# Designing a minibinder around a loop tyrosine

A tyrosine sits on a loop of our target, with an arginine beside it and a glutamate close by. The target is a J domain-containing protein from Dentipellis sp. KUC8613, and its binding site also takes in hydrophobic side chains, exposed backbone and charged helix surfaces.

Target sequence: MYDTLWAYISGSSLKFNMIGWPIAIGAEGPEELTHSAIQSFVLDSRYAEGKTDRERLREAIKMWHPDKFNQRLAGRIDEEDRIMVKDGVDAVSQVLNNLLTTPGGSP

Starting minibinder, 89 residues: MKKERIMETIRELIEALKRLAEEGKASRGDKAVYYLAIEILELLESEEDGEDRELAKIYARYVLIYIDNQYPDNEEMVKIKEELIEALQ

In silico complex, binder last:
């Protein structure tokens, strides 16, 4: 019983810019999902809650793993944006895995 | 973590986002924040246990970072942020 527009967004089809990408501002395309933007967002020290960088990266990887993302959201993605969203998820997943597996990238 | 306090705060966030949209003051990322807010409520309404609650906490931290970057000087949003920080402890 609420805002028809916002309920419609949550219940039907998502555009790329409606996904909560792990960067400080909303993304309009995959090119905005850069290594540095994702790193600074996911590892923001203000909200670490006592977790190490590796712990926070593992949490983010679970959320942005293509299999998990597809399980939760793929059926909700607007047809016109499916390829762009897939590219975005792949970009985020690749950055997070790179951050986790780079020897000098984690303390 | 205080589930009921988190949910109340997230509902306040949703109403604040709607007011910003009605006033023509929505930020570029507000649709994404609104969707994160819905996901948090869905996860916390789940009777499934710790994994959903941990994911909801991660999404809530995303919301905190968004507020800091998009609305650092908006009094209502800063208050919502502070309430959410408290509820997450």
């Amino acid at each position: 019983m609420y805002d028809t527009l916002w309920a419609y967004i949550s219940g039907s089809s998502l555009k790329f810019n409606m996904i909560g990408w792990p960067i400080a501002i909303g993304a309009e395309g995959p090119e905005e999902l850069t290594h540095s933007a994702i790193q600074s967002f996911v590892l923001d020290s203000r909200y670490a809650e006592g977790k190490t960088d590796r712990e926070r990266l593992r949490e983010a990887i679970k959320m942005w793993h293509p299999d998990k993302f597809n399980q939760r959201l793929a059926g909700r993605i607007d047809e016109e944006d499916r390829i762009m969203v897939k590219d975005g998820v792949d970009a985020v997943s690749q950055v997070l895995n790179n951050l986790l597996t780079t020897p000098g990238g984690s303390p | 973590m205080k589930k009921e306090r988190i949910m109340e705060t997230i509902r306040e966030l949703i109403e604040a986002l709607k007011r910003l949209a009605e006033e023509g003051k929505a930020s570029r990322g507000d649709k994404a924040v609104y969707y994160l807010a819905i996901e948090i409520l869905e996860l916390l309404e789940s009777e499934e246990d710790g994994e959903d609650r941990e994911l909801a906490k991660i999404y809530a931290r995303y919301v905190l970072i968004y507020i800091d970057n998009q609305y650092p000087d908006n009094e209502e949003m800063v208050k919502i942020k502070e309430e959410l920080i408290e509820a997450l402890q």

Each candidate adds script-chosen substitutions to the running best binder. All structures and binding outcomes here are computed predictions, not measurements.

## L to V at position 64, N to R at position 69

Would this pair be a gain or a loss for binding? A predicted loss.

On binder helix 3, the smaller V64 still meets target Y47. R69 gains hydrogen bonding to target S40 and a salt bridge to D44, but lies near the positive R46. Repulsion or thinner packing may outweigh the new bonds.

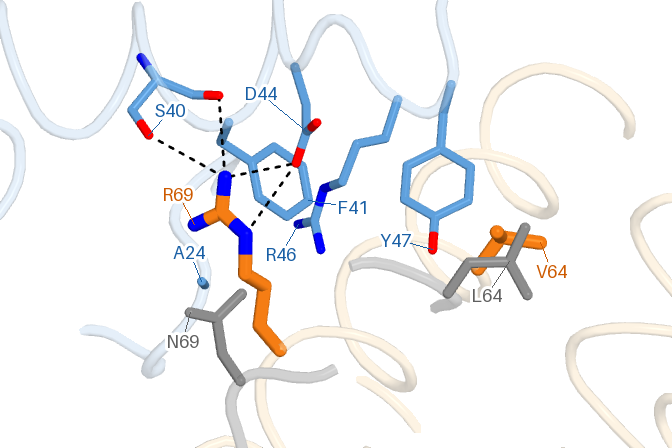
N to R at position 69 and L to V at position 64, old side chains gray and new ones orange, with target D44, R46 and Y47 in blue. In every panel, a dashed line is a polar contact in that particular model; only those that persist from model to model count as bonds in the text.

## Y to I at position 62, L to K at position 64

What do these substitutions do to predicted affinity? They lower it sharply.

Binder Y62 nestles against target P22, F41 and M63 and hydrogen-bonds to W64. Isoleucine, with neither ring nor hydroxyl, keeps only F41 and M63. K64 leaves target Y47 for a salt bridge with E49, so both changes cost hydrophobic contact.

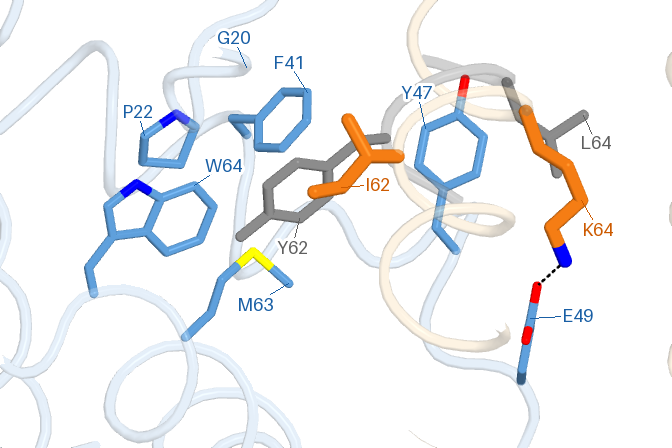
Y to I at position 62 and L to K at position 64, with target P22, F41, Y47, E49, M63 and W64.

## Y to F at position 35, R to K at position 61, Y to P at position 66

Does this candidate have better affinity than the running best? No, its predicted affinity is poorer.

F35, on binder helix 2, lacks the hydroxyl that bonded to target R76, while K61 preserves the salt bridge to target E49. P66 gives up a hydrogen bond to the backbone of target W21. Proline may also distort helix 3, since binder Y62 loses its bond to target W64.

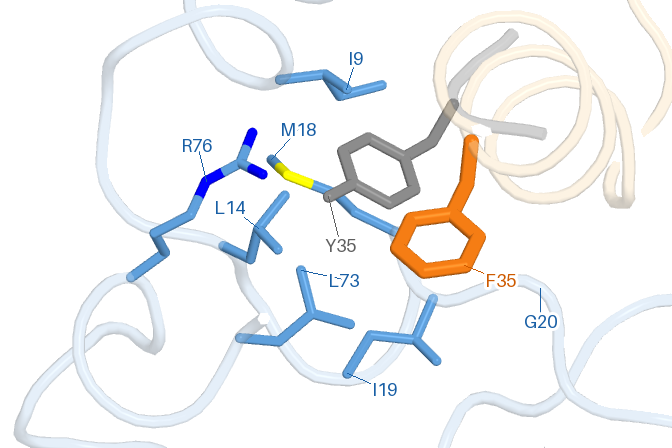
Y to F at position 35, with target I19, G20, L73 and R76.

## A to V at position 32, Y to N at position 34, Y to M at position 35

Is this variant predicted to strengthen or weaken binding? To weaken it.

Along binder helix 2, V32 rests against target G20, and position 34 moves from target W6 to I9. M35 finds hydrophobic neighbours but loses the hydrogen bond to target R76, which also parts from binder E39. Removing the aromatic rings may cost more than the new packing returns.

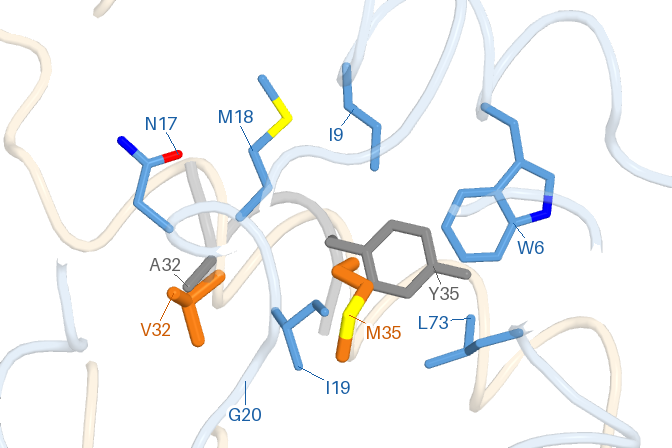
Y to M at position 35 and A to V at position 32, with target W6, I19, G20 and L73.

## R to F at position 61, Y to W at position 62

What verdict does this pair earn? Unfavourable: modelled binding goes down.

F61 stays against target Y47 and E49 but cannot form a salt bridge. W62 keeps the tyrosine's neighbours and touches target W64 without hydrogen-bonding to it. Packing alone seems a poor replacement for these polar interactions.

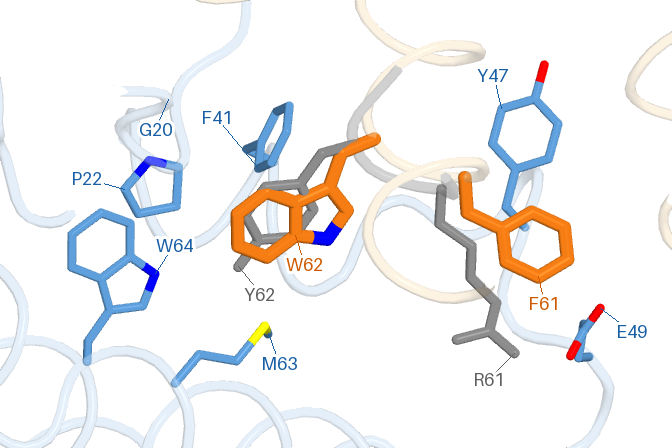
Y to W at position 62 and R to F at position 61, with target F41, Y47, E49 and W64.

## L to T at position 36, E to K at position 39, Y to F at position 59

Would these substitutions be a gain or a loss? Neither, by the prediction.

T36 only grazes target G20, and F59 retains contact with target M63. K39 replaces salt bridges to target R72 and R76 with a like charge near R76. That looks costly, so the level result suggests those bridges are dispensable. The starting design stays.

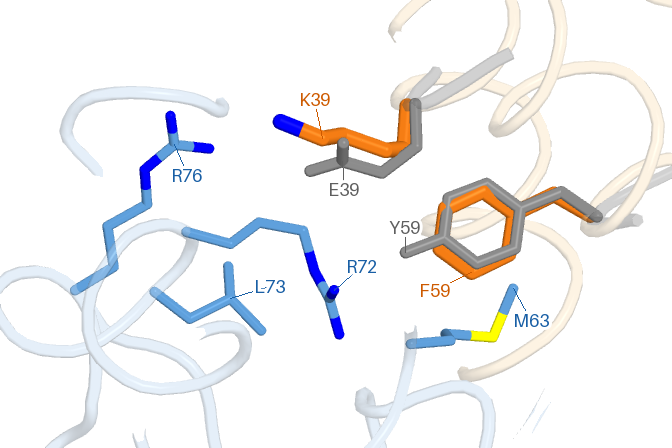
E to K at position 39 and Y to F at position 59, with target M63, R72 and R76.

## K to S at position 57, D to T at position 68, Q to L at position 70

What happens to predicted affinity here? It stays about the same.

Binder position 57 has no lasting target contact either way. T68 loses the salt bridge to target R46 but still hydrogen-bonds to Y47. L70 trades a backbone hydrogen bond at target A24 for hydrophobic contact with I25. None is carried forward.

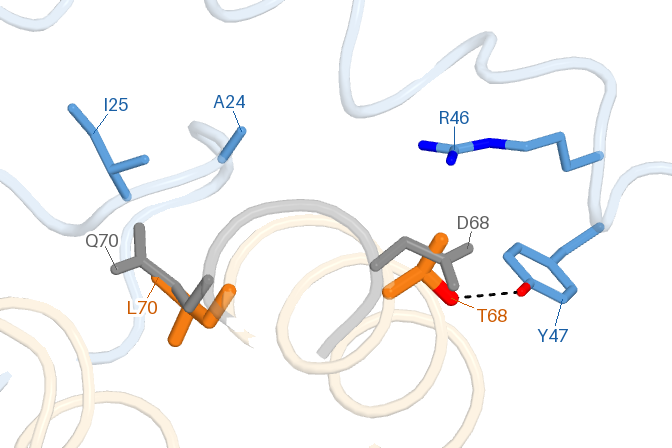
D to T at position 68 and Q to L at position 70, with target A24, I25, R46 and Y47.

## A to L at position 21, I to G at position 38, I to H at position 58

Does this trio improve on the running best? No, computed affinity is poorer.

L21 reaches target M1 and L5, and H58 adds a hydrogen bond to target E59. G38, however, loses contact with target S10. Glycine tends to destabilize helices, so a loosened binder helix 2 is one plausible cause.

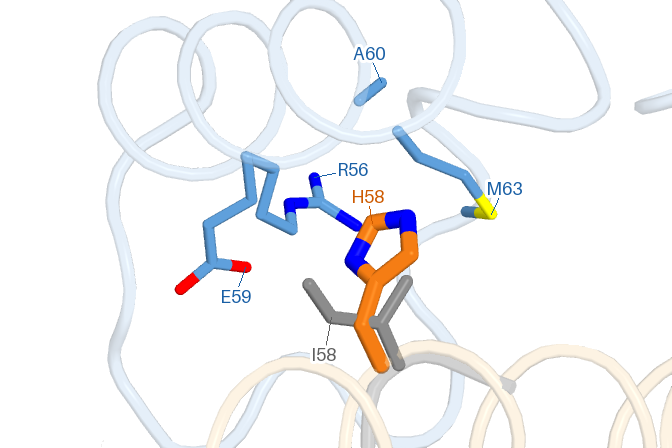
I to H at position 58, with target E59, A60 and M63.

## K to E at position 18, L to M at position 64, I to W at position 85

Is this variant expected to strengthen or weaken binding? To strengthen it, and it becomes the running best.

W85, on binder helix 4, spreads its broad ring across target Y47 and E49, while the flexible M64 stays against Y47. On helix 1, E18 largely lets go of target W6. Better coverage of the tyrosine's loop may explain the gain, though no substitution is tested alone.

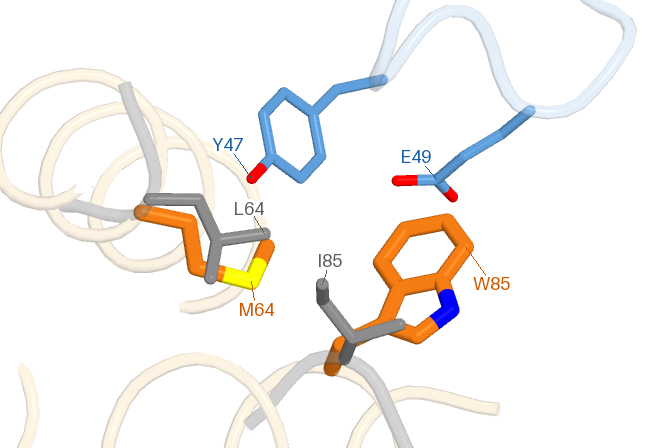
I to W at position 85 and L to M at position 64, with target Y47 and E49.

## A to I at position 32, R to A at position 61

What is the verdict on this pair? Strongly unfavourable: predicted binding falls a long way.

In the running best, R61 lies along target Y47 and forms salt bridges with E49 and E59. Alanine keeps almost none of that. The bulkier I32 presses against target G20 and G26, and the binder shifts its position. Lost anchoring and crowding could both contribute.

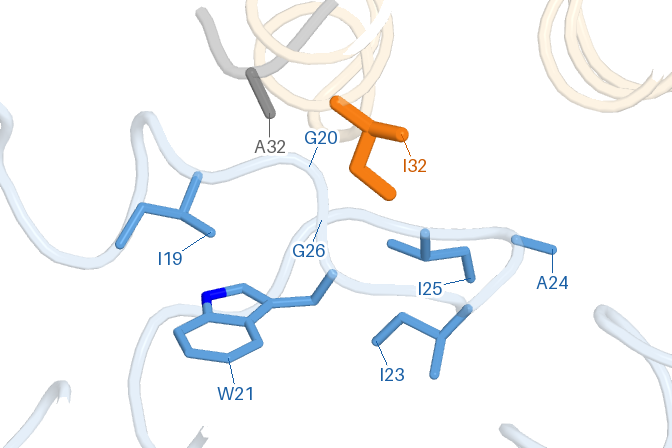
A to I at position 32, with the target loop from I19 to G26.

## L to Y at position 17, G to H at position 29

Would these larger side chains bring a gain or a loss? A computed loss.

Y17 loses the leucine's faint contact with target W6. H29 meets target I25 and hydrogen-bonds to the backbone of G26, while binder R28 switches its salt bridge from target E32 to E28. These contacts do not clearly explain the decline.

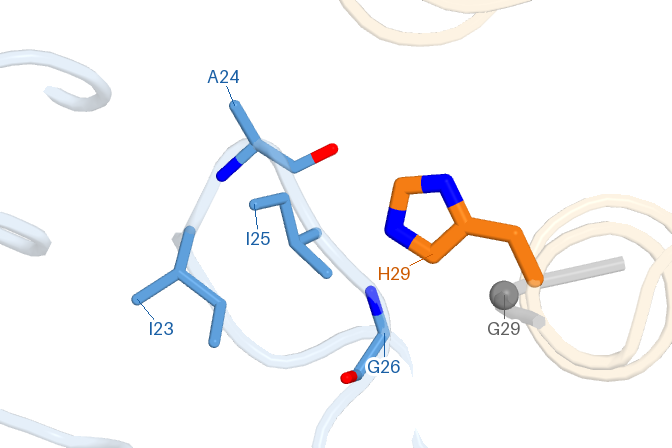
G to H at position 29, with target I25 and G26.

## L to Y at position 17, D to G at position 68, K to S at position 81

What does this set do to modelled affinity? It lowers it.

Binder D68 forms a salt bridge with target R46 and a hydrogen bond with Y47, and glycine can make neither. Y17 and S81 find no steady partners, and the binder shifts. Since threonine at 68 is tolerated, the missing hydrogen bond or glycine's flexibility seems likelier to matter than the charge.

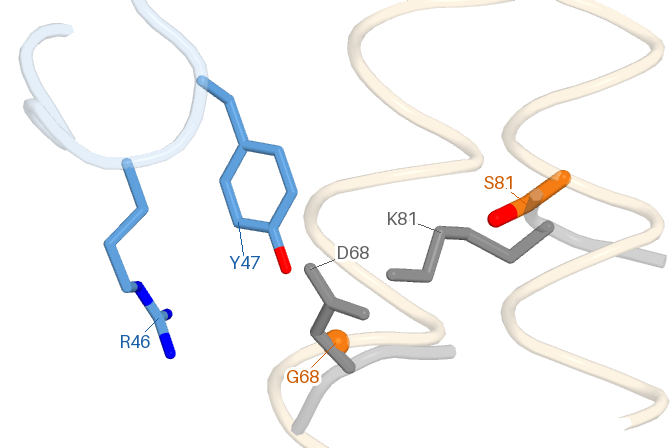
D to G at position 68 and K to S at position 81, with target R46 and Y47.

## R to W at position 61, Y to L at position 66

Does this pair give better affinity than the running best? No, predicted affinity is far poorer.

W61 touches target Y47 and E49 but forfeits the salt bridges to E49 and E59. L66 settles against target A24 and F41, whereas the tyrosine in the running best only brushes A24. The lost charge is a suspect, although the leucine may share responsibility.

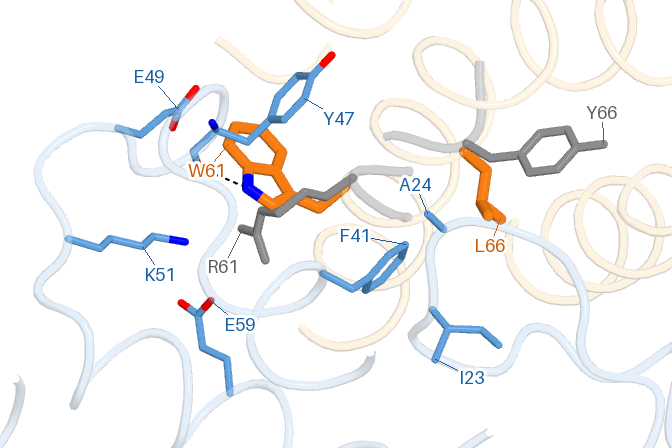
R to W at position 61 and Y to L at position 66, with target A24, F41, Y47, E49 and E59.

## L to K at position 36, E to Y at position 51

Is binding predicted to strengthen or weaken? To weaken.

K36 draws away from target G20, Y51 loses the salt bridge to target K68, and binder Y62 no longer bonds to target W64. Loosening the G20 contact is tolerated with threonine, which points toward the lost acid or the added positive charge.

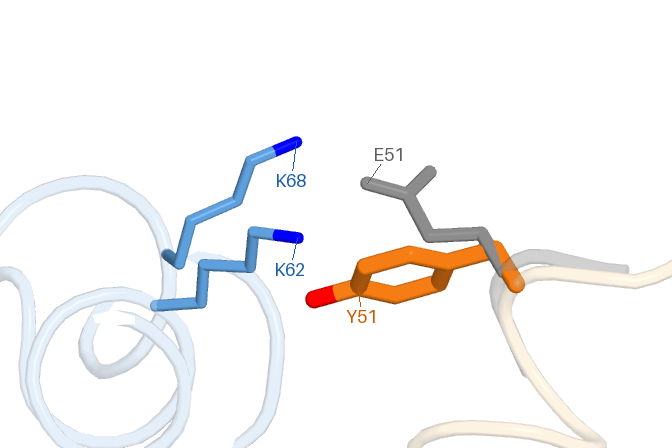
E to Y at position 51, with target K62 and K68.

## D to S at position 30, K to P at position 31

What verdict do these neighbours receive? Favourable: predicted binding goes up, and both join the running best.

Both positions release target W6, while P31 keeps contact with target M18. Further away, binder Y66 regains its hydrogen bond to the backbone of target W21. Proline often suits a helix's first turn, so the benefit may come from setting the start of helix 2.

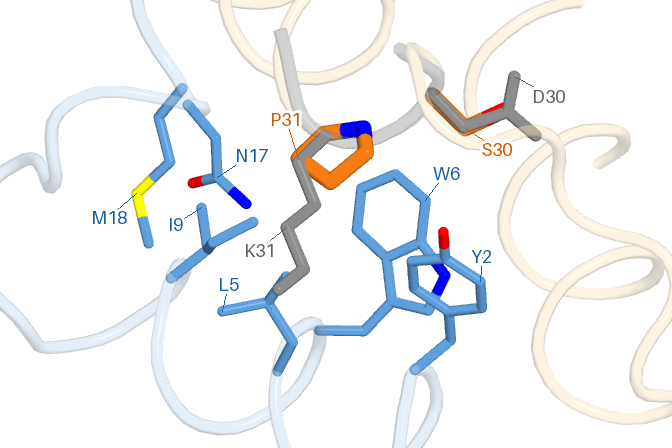
K to P at position 31 and D to S at position 30, with target W6 and M18.

## I to M at position 14, Y to K at position 66

Would this candidate be a gain or a loss? A predicted gain, and both substitutions are carried forward.

K66 keeps contact with target F41 and hydrogen-bonds to the backbone of I23 as well as W21. Lysine's long stem and charged tip suit a hydrophobic patch beside backbone carbonyls. Position 14 has no steady target contact before or after, making K66 the likelier contributor.

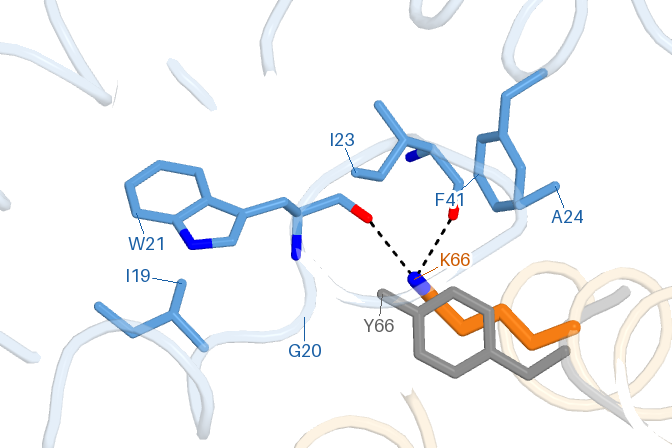
Y to K at position 66, with target W21, I23 and F41.

## L to V at position 17, I to R at position 65

What do these changes do to expected affinity? They lower it greatly.

Binder I65 sits among target F41, D44 and Y47. Arginine adds backbone hydrogen bonds to target F41 and V42, but binder R61 and M64 both lose Y47, and Y62 loses its bond to target W64. V17 merely skims target L5. The long, charged side chain probably disrupts a snug hydrophobic fit.

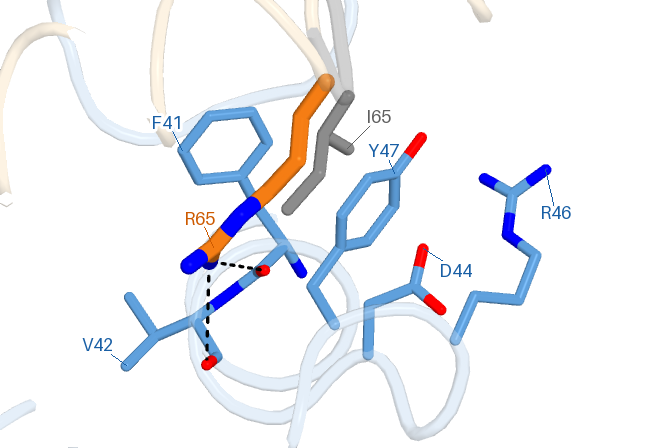
I to R at position 65, with target F41, V42, D44 and Y47.

## Y to A at position 59, D to E at position 68, W to L at position 85

Does this trio beat the running best? No, predicted affinity is about equal, so it is not kept.

A59 nearly loses target M63, E68 preserves the aspartate's interactions with target R46 and Y47, and L85 still covers Y47. Large rings at 59 and 85 appear optional.

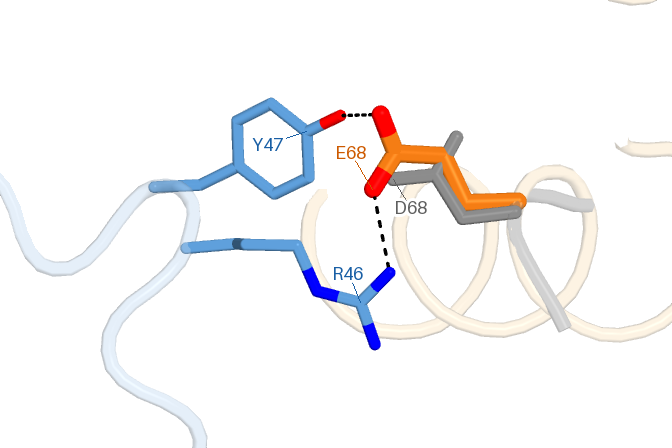
D to E at position 68, with target R46 and Y47.

## What this target wants from a binder

The best design overall is the candidate that adds M14 and K66, inheriting E18, S30, P31, M64 and W85. It is predicted to bind far better than the start, with a confidently modelled interface.

Final sequence: MKKERIMETIRELMEALERLAEEGKASRGSPAVYYLAIEILELLESEEDGEDRELAKIYARYVMIKIDNQYPDNEEMVKIKEELWEALQ

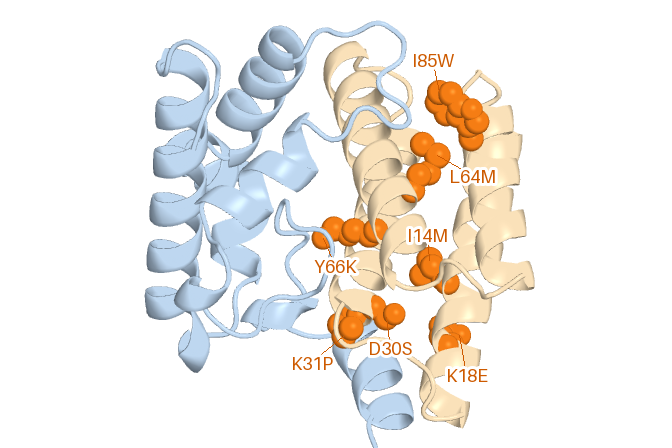
The final complex, with the target pale blue, the binder pale orange and side chains that differ from the start as orange spheres.

Substitutions always arrive in groups here, so lessons about single positions are inferences. The predictions favour an interface carried by binder helix 3. They prefer tyrosine at 62, to fit among target P22, F41 and M63 and bond to W64, a compact hydrophobe such as isoleucine at 65, and lysine at 66 to reach the target's loop backbone.

Around target Y47, they favour arginine at 61, hydrophobic side chains such as methionine at 64 and tryptophan or leucine at 85, and a hydrogen-bonding partner at 68. Elsewhere, serine and proline suit positions 30 and 31, and the acid at 51 facing target K68 seems worth keeping. Positions 39, 59 and 70 look more forgiving.

The predictions argue against replacing binder R61 or Y62, placing positive charge at 64 or 65, enlarging A32, or putting glycine or proline within the body of an interface helix. New hydrogen bonds alone do not ensure better predicted binding, especially when they disturb the packing around target F41 and Y47.